Researcher: The target is the C-terminal domain-containing protein of the microcin J25-processing McjB type, from Nocardioides. The binder is a 64-residue minibinder.

Target sequence: MSEPSAWSTTTRRLRVLEAIALLLLARGLRKWVAMRRWASLLGENGPPAAPMALEPLAGREAVVARAVASGARRTSANCLEQAVAASLMLRRRGTRAVVVIGLDPARPDAIPHAWLVGASGSVVTGADEMPGFRPVNQFGTLE

Starting design: MSDVEVFRAMLRALRRGDEARFRRLQREYRDVLLDFLDAQFTEPAEGLSEEEHFAFYERYIRRR

Structure prediction before any mutation:
């Protein structure tokens, strides 16, 4: 007989710790390494082609989204750091995702937004502000 | 054509809603776009005029 709540709590804590570590790694990469160089870790870069669905997240994507949201509150991570960390967590779990960067067409000199589209087509991180931004680049593929 | 001039053309295309022109520029000058995005995430230039903004990004890109 297992204690699902005790294992669930331990697993959840481990996922948040993983998210925090990857968020801090993403921050270090963002601040000290040119995007062209570290973005190759996420896969091929190019014009955006990723589908975007507004469906609720499920499965591994929901687990990762919650862990990254929790880690981001503790680290004050920005949207790019969250998208990168979540992409790496999904990759570690054998699933693909695409980091999408968008610009506000009314204020294209303002800070960009970044979000993560998972293999399901759902937005794993960054969904709340995504509608105000036009996609301009992506890293990774869903195939 | 300089990187700043390319990026200015990208911004003009975005402001006008000219998707075909923007996507052509993006495909041809993808590294220029990445360098600009890198600068905006790392050291956003707030409170500057558009010309000061582009001068800032040109200096930032040259440092990297």
């Amino acid at each position: 007989m297992s204690e699902p709540s005790a294992w669930s709590t331990t697993t959840r804590r481990l996922r948040v710790l993983e998210a925090i570590a990857l968020l801090l790694l993403a921050r270090g990469l963002r601040k000290w390494v040119a995007m062209r160089r570290w973005a190759s870790l996420l896969g091929e870069n190019g014009p955006p082609a990723a589908p975007m669905a507004l469906e609720p997240l499920a499965g591994r994507e929901a687990v990762v989204a919650r862990a990254v949201a929790s880690g981001a509150r503790r680290t004050s991570a920005n949207c790019l750091e969250q998208a990168v960390a979540a992409s790496l967590m999904l990759r570690r779990r054998g699933t693909r995702a695409v980091v999408v960067i968008g610009l506000d067409p009314a204020r294209p000199d303002a800070i960009p937004h970044a979000w993560l589209v998972g293999a399901s087509g759902s937005v794993v991180t960054g969904a709340d502000e995504m509608p105000g931004f036009r996609p301009v680049n992506q890293f990774g593929t869903l195939e | 054509m300089s990187d700043v001039e390319v990026f200015r053309a990208m911004l003009r295309a975005l402001r006008r809603g000219d998707e075909a022109r923007f996507r052509r520029l993006q495909r041809e000058y993808r590294d220029v776009l990445l360098d600009f995005l890198d600068a905006q995430f790392t050291e956003p230039a707030e409170g500057l005029s558009e010309e000061e903004h582009f001068a800032f990004y040109e200096r930032y890109i040259r440092r990297r």

What is the site like?

Modeller: It combines helices, strands and proline-rich loops. The binder lays its second helix across them, with its first helix alongside. All structures and binding effects here are model predictions, and experiments might show otherwise.

Researcher: The first design combines p.Arg24Glu, p.Gln40Leu and p.Thr42Arg. In the binder, Arg24 has no steady contact, Gln40 meets target Asp109 and Pro112, and Thr42 grazes target Arg30. Do these improve binding, or are they a liability?

Modeller: Neither; they are predicted to be neutral, so the starting design stays. Leu40 rests on target Asp109 and Pro112, and Arg42 hydrogen-bonds to the target backbone at Arg30, Lys31 and Val33. Hydrogen bonds from binder positions 30, 40 and 41 disappear, perhaps cancelling the gain.

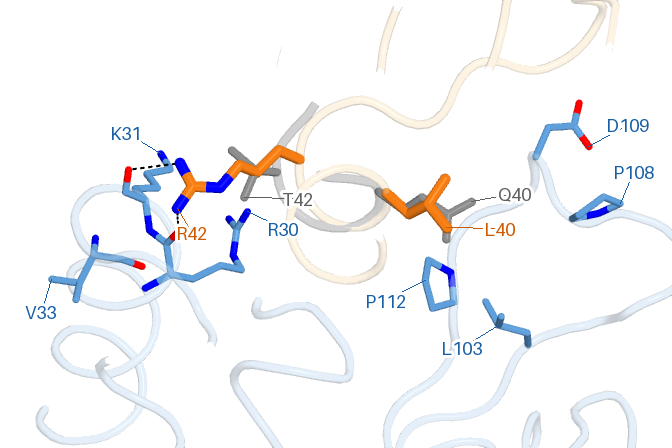
Changes p.Gln40Leu and p.Thr42Arg near target Arg30, Lys31, Asp109 and Pro112, with old side chains gray, new ones orange and target residues blue. Only one of the repeated predictions is pictured each time, with dashes for its possible hydrogen bonds; only those that persist from model to model count as bonds in the text.

Researcher: Consider p.Leu14Glu, p.Phe36Trp and p.Arg64Ser. Binder Leu14 lies against target Leu103, Arg134 and Val136, Phe36 brushes target Pro108, and Arg64 meets target Val33 and Ala34. What consequence do they have?

Modeller: Predicted binding becomes far weaker, and no reliable bound arrangement emerges. Burying a charge at position 14 is a plausible cause, but these changes cannot be separated.

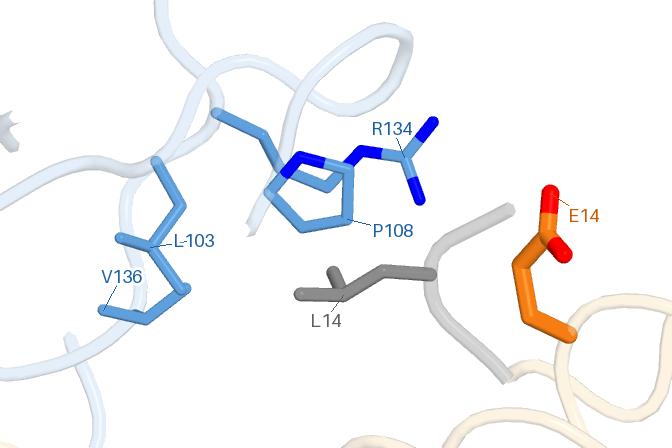
Change p.Leu14Glu, overlaid on the earlier pose, with target Leu103, Arg134 and Val136.

Researcher: Binder Gln26, in the second helix, touches target Pro47 and hydrogen-bonds to the backbone of target Val136. Does the p.Gln26Tyr variant hold on more tightly?

Modeller: The predictions say yes, and it becomes the best design so far. Tyr26 lies against target Gly46, Pro47 and Asn137, hydrogen-bonding to Asn137 and the Gly46 backbone. A broad ring probably covers this glycine-proline stretch better than glutamine does.

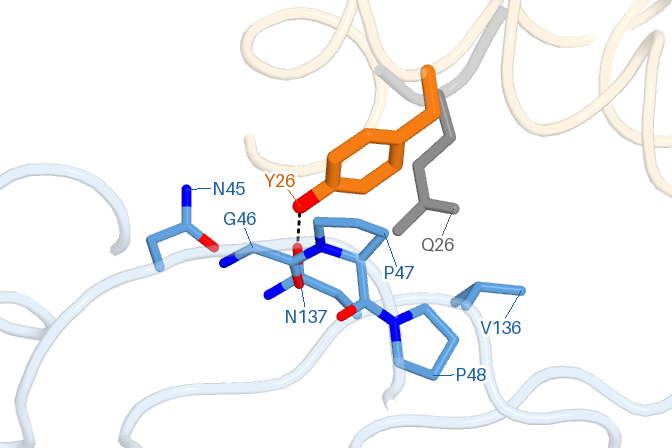
Change p.Gln26Tyr with target Gly46, Pro47, Val136 and Asn137.

Researcher: Comment on whether p.Arg24Glu alone, at a binder position without steady target contact, favours or disfavours binding.

Modeller: It does neither in the model, and is not kept. Glu24 also stays clear of the target, which likely explains why reversing the charge matters so little.

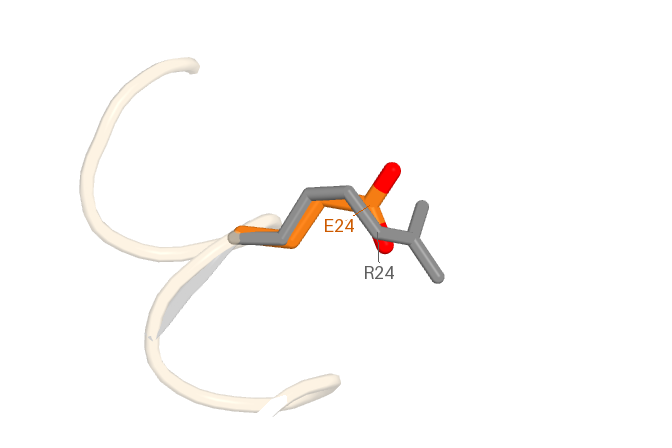
Change p.Arg24Glu, with no target residue close enough to draw.

Researcher: Its neighbour Arg23 hydrogen-bonds to the backbone of target Pro48. Is p.Arg23Met an improvement or a liability?

Modeller: Neither; it is computed to be about neutral, so Arg23 stays. Methionine gives up the hydrogen bond and leans on target Pro47, apparently an even trade.

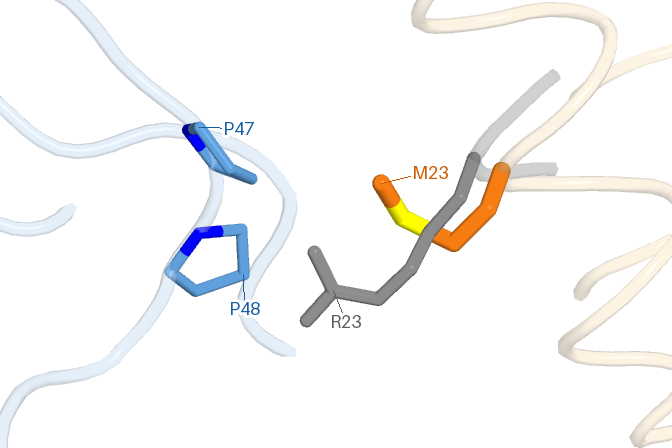
Change p.Arg23Met with target Pro47 and Pro48.

Researcher: Take p.Leu14Gln, p.Leu33Phe and p.Asp35Glu together. Binder Leu14 touches target Leu103 and Val136, Leu33 also touches Val136, and Asp35 forms a salt bridge with target Arg36. What happens to binding?

Modeller: It is predicted to become much weaker. Phe33 and Glu35 keep their predecessors' contacts, but Gln14 only skims target Leu103 and Pro105, and binder Phe7 and Arg15 lose contacts there. That casts suspicion on position 14 without isolating it.

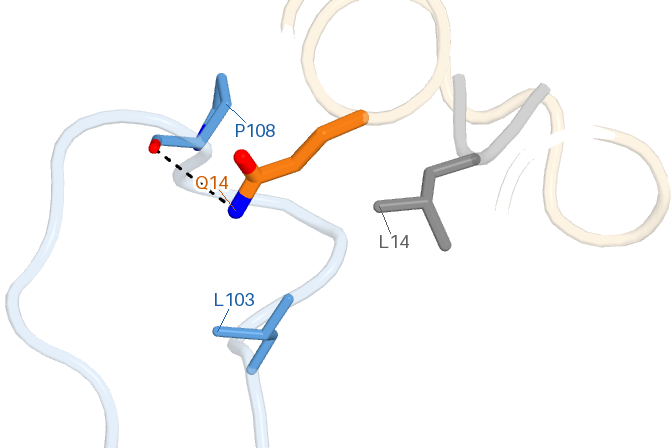
Change p.Leu14Gln, with the old binder overlaid on the new pose, near target Leu103 and Pro108.

Researcher: With only p.Leu14Gln, replacing that leucine against target Leu103 and Val136, is the hold tighter than in the best design so far?

Modeller: Seemingly not; the modelled grip loosens greatly, so this change suffices for a large loss. Gln14 hardly reaches the target, and binder Phe7 again leaves target Leu103. The nonpolar patch probably needs a hydrophobic partner to seat the first helix, which also fits the glutamate result.

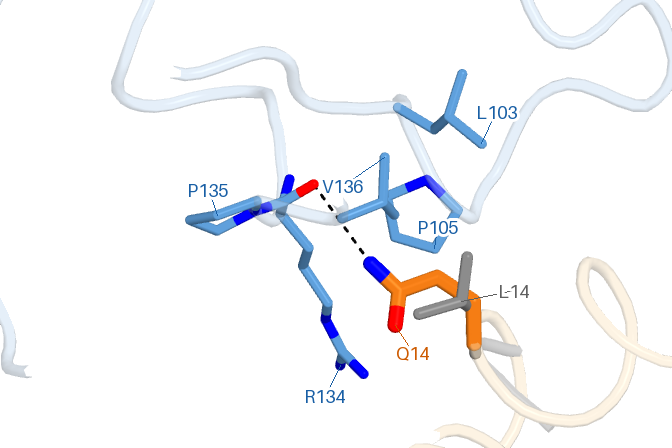
Change p.Leu14Gln with target Leu103, Pro105, Arg134 and Val136.

Researcher: Binder Leu34 rests against target Arg36 and Phe139. Does p.Leu34Ser favour or disfavour binding?

Modeller: It disfavours predicted binding, so Leu34 stays. Serine makes only glancing contacts and no longer reaches target Phe139. It is probably too short and polar to cover that ring and the aliphatic stem of Arg36.

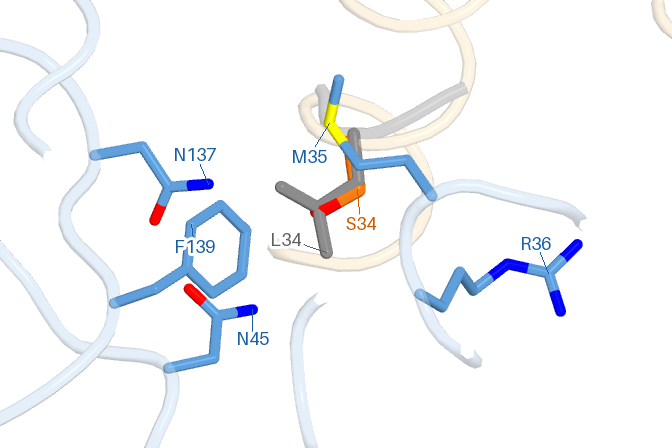
Change p.Leu34Ser with target Met35, Arg36 and Phe139.

Researcher: Binder Tyr26 both packs and hydrogen-bonds at target Gly46 and Asn137. Does removing its hydroxyl with p.Tyr26Phe help or hurt?

Modeller: Neither, by prediction, and tyrosine is retained. Phe26 still covers target Gly46, Pro47 and Asn137 without the hydrogen bonds, suggesting that the ring supplies most of the benefit.

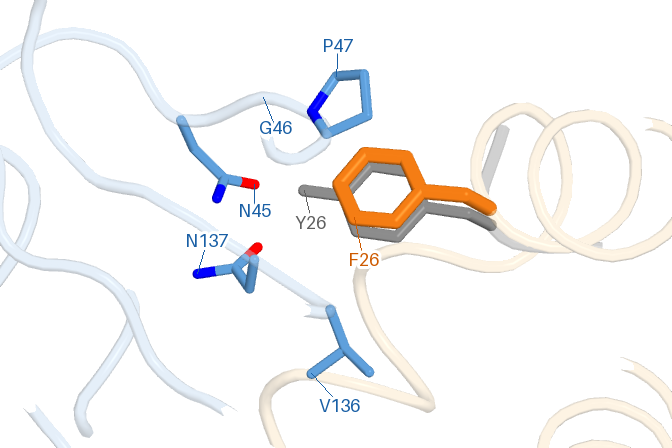
Change p.Tyr26Phe with target Gly46, Pro47 and Asn137.

Researcher: Binder Gln40 now hydrogen-bonds to the backbone of target Ala110 and touches target Pro112. What consequence does p.Gln40Met have?

Modeller: Predicted binding becomes stronger, making this the best design so far. Met40 spans target Pro108 and Pro112, while binder Glu43 gains contact with target Ile111 and binder Phe54 with Pro108. A flexible nonpolar chain seems to suit these prolines. Leucine gave no gain earlier, so reach may matter, though it came with other changes.

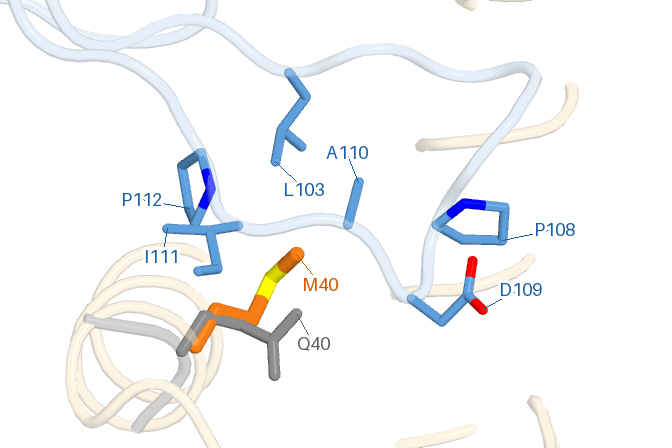
Change p.Gln40Met with target Pro108, Ala110, Ile111 and Pro112.

Researcher: Next are p.Leu11Met, p.Phe41Tyr and p.Tyr57Phe. Binder Leu11 meets target Leu103, Pro105 and Pro108; Phe41 sits among target Met35, Leu80, Ile101 and Pro112; Tyr57 grazes target Pro108 and Asp109. Does this variant hold more tightly?

Modeller: Seemingly not; the computed grip is far looser. Met11 keeps the same partners, and Phe57 remains marginal. Tyr41 hydrogen-bonds to the backbone of target Pro112 but leaves Ile101. Its hydroxyl may fit poorly in that greasy pocket, although no design tests it alone.

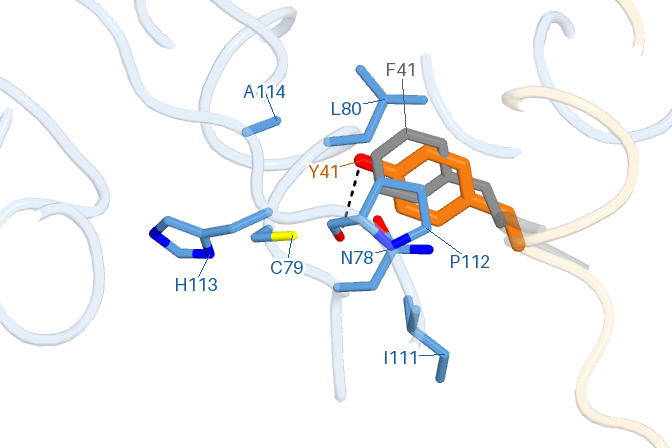
Change p.Phe41Tyr with target Leu80, Ile111 and Pro112.

Researcher: Comment on p.Tyr26Trp, p.Arg30His and p.Leu37Phe. Binder Tyr26 covers target Gly46, Pro47 and Asn137, binder Arg30 hydrogen-bonds to the backbone of target Asn45, and Leu37 sits among target Met35, Ile101, Pro112 and Val136.

Modeller: Together they disfavour binding in the model. Trp26 stays on the same loop, His30 scarcely reaches target Asn45, and Phe37 adds target Leu103 and Asn137, while binder Phe41 loses target Met35. The larger rings may crowd the interface, but no single change can be blamed.

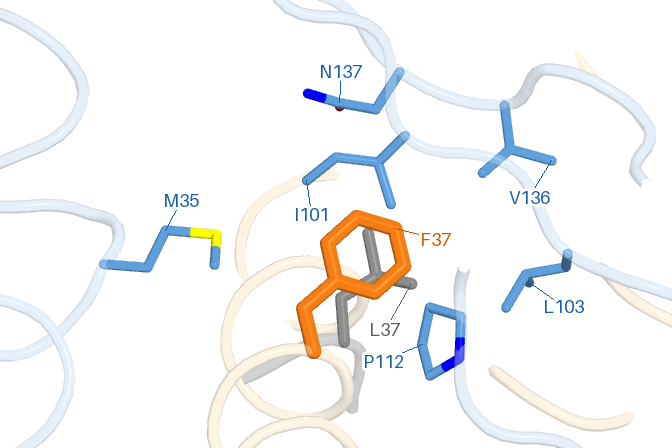
Change p.Leu37Phe with target Met35, Ile101, Leu103, Pro112 and Val136.

Researcher: Binder Leu33 touches just target Val136. Does p.Leu33Asn improve binding, or is it a liability?

Modeller: It is a large predicted liability. Asn33 leaves the valine and only brushes target Asn45. Binder Phe7 also loses target Leu103, and binder Leu37 loses target Pro112. Leu33 probably supports the surrounding hydrophobic cluster more than its own contact suggests.

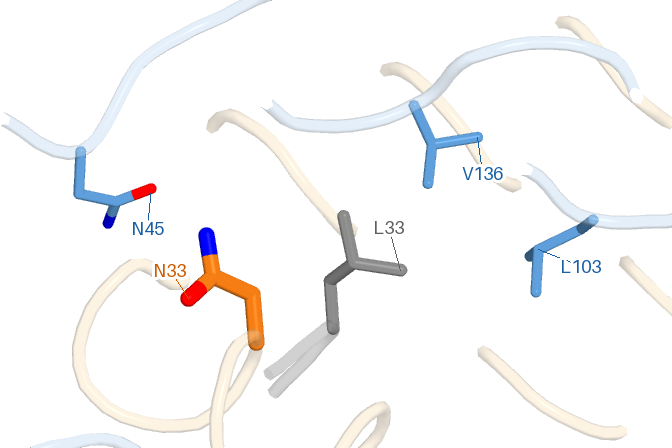
Change p.Leu33Asn with target Asn45, Leu103 and Val136.

Researcher: What does p.Tyr26Ala, which removes the ring lying on target Gly46, Pro47 and Asn137, do to binding?

Modeller: Binding is expected to weaken, so Tyr26 stays. Alanine has no steady contact, and the binder shifts, rearranging the contacts of its first helix. Together with the phenylalanine result, this suggests that the ring helps fix the binder's position.

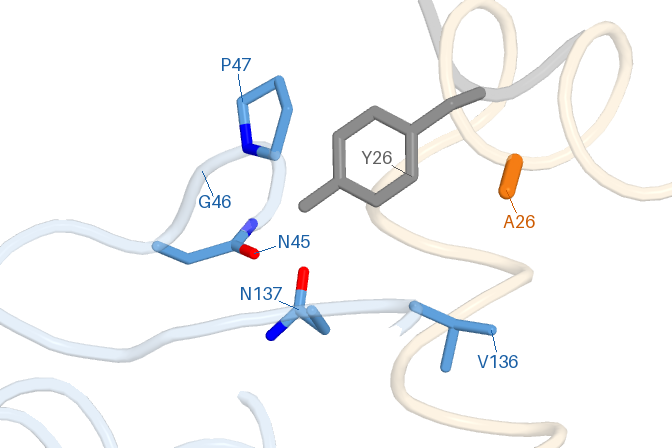
Change p.Tyr26Ala with target Gly46, Pro47 and Asn137.

Researcher: Glu43, in a binder loop, touches target Ile111. Does the p.Glu43Asp variant hold on more tightly?

Modeller: Seemingly not; its predicted grip stays similar, and it is not kept. The shorter aspartate loses that contact, which therefore appears to contribute little.

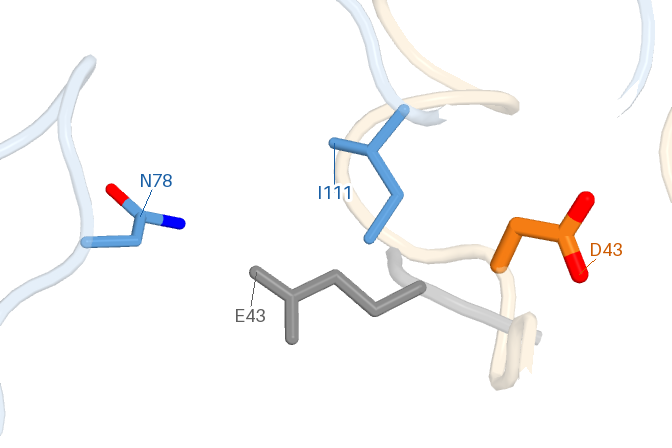
Change p.Glu43Asp with target Asn78 and Ile111.

Researcher: Binder Arg30 lies against target Asn45 and hydrogen-bonds to its backbone, while binder Ala45 and Phe56 have no steady contact. Do p.Arg30Ala, p.Ala45Pro and p.Phe56Tyr favour or disfavour binding?

Modeller: They favour predicted binding, and all three enter the best design so far. Ala30 only grazes target Asn45, and Pro45 and Tyr56 stay off the target, so contacts do not explain the gain. Proline might stiffen the binder's loop, but no change can be credited individually.

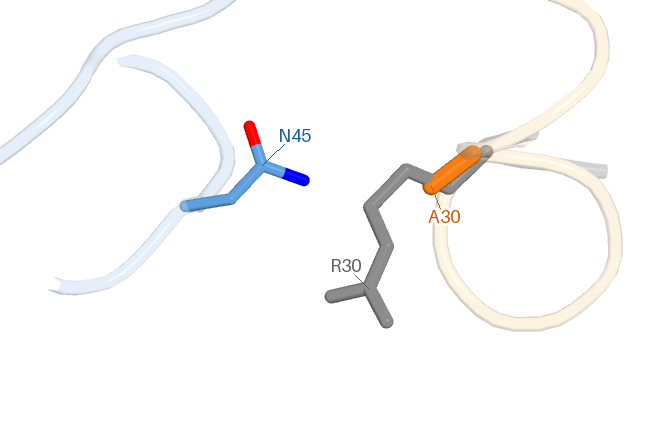
Change p.Arg30Ala with target Asn45.

Researcher: Consider p.Ala30Gly, p.Leu33Phe and p.Arg64Ala. Binder Ala30 brushes target Asn45, Leu33 rests on target Val136, and Arg64 touches target Ala34 and hydrogen-bonds to the backbone of target Val33. Improvement or liability?

Modeller: A liability, in the predictions. Phe33 still touches target Val136, but Gly30 and Ala64 make no steady contact, and binder Phe7, Tyr26 and Leu37 each lose an interaction. Glycine may loosen the helix, or the lost arginine or added bulk may be responsible.

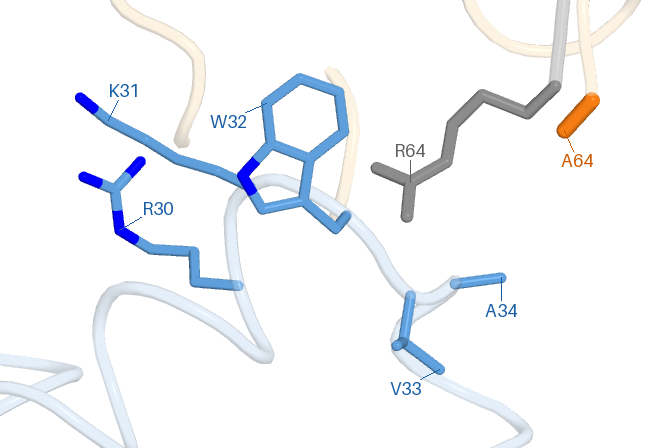
Change p.Arg64Ala with target Val33 and Ala34.

Researcher: Binder Leu11, in the first helix, lies against target Leu103, Pro105 and Pro108. What consequence does p.Leu11Thr have?

Modeller: Essentially none; predicted binding is about unchanged, and Leu11 stays. Threonine keeps only target Pro108, but binder Met40 moves onto target Leu103 and binder Tyr57 hydrogen-bonds to the backbone of target Asp109. These adjustments may compensate.

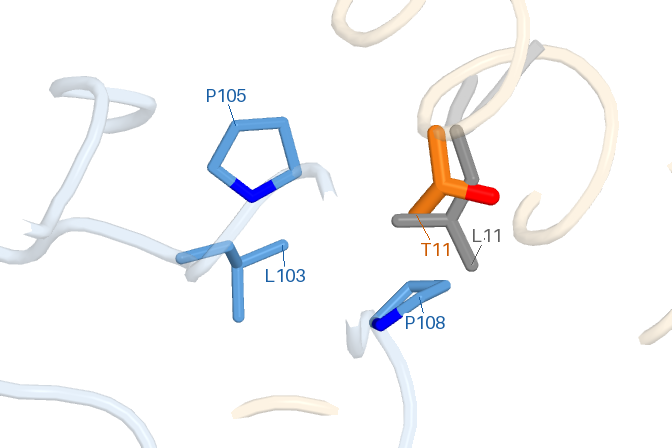
Change p.Leu11Thr with target Leu103, Pro105 and Pro108.

Researcher: Which design is best overall?

Modeller: The one carrying p.Gln26Tyr, p.Arg30Ala, p.Gln40Met, p.Ala45Pro and p.Phe56Tyr. It is predicted to bind far better than the start, with a confidently modelled interface.

Final design: MSDVEVFRAMLRALRRGDEARFRRLYREYADVLLDFLDAMFTEPPEGLSEEEHFAYYERYIRRR

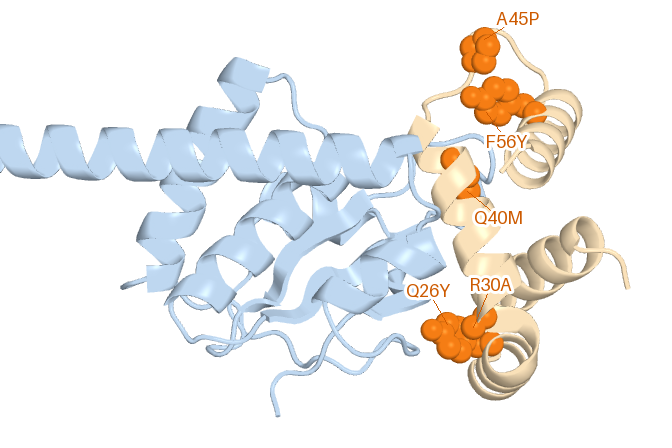
The whole final complex, with the target pale blue, the binder pale orange and side chains that differ from the start as orange spheres.

Researcher: What does this target want from a binder?

Modeller: The predictions favour hydrophobic coverage: leucines at binder positions 14 and 33 against target Val136 and its surroundings, and at 34 against target Arg36 and Phe139. They favour tyrosine or phenylalanine at 26, over target Gly46 and Pro47, and methionine at 40, between target Pro108 and Pro112. Binder Leu37 and Phe41 fill the patch around target Met35 and Ile101, and binder Asp35 pairs with target Arg36, though these were changed only in combinations.

Binder positions 11, 23, 24 and 43 tolerate the single changes tried, and extra hydrogen bonds do not reliably improve predicted binding. The models argue against polar side chains at 14, 33 and 34, against losing the ring at 26 and, less certainly, against added bulk at 37 or a hydroxyl at 41.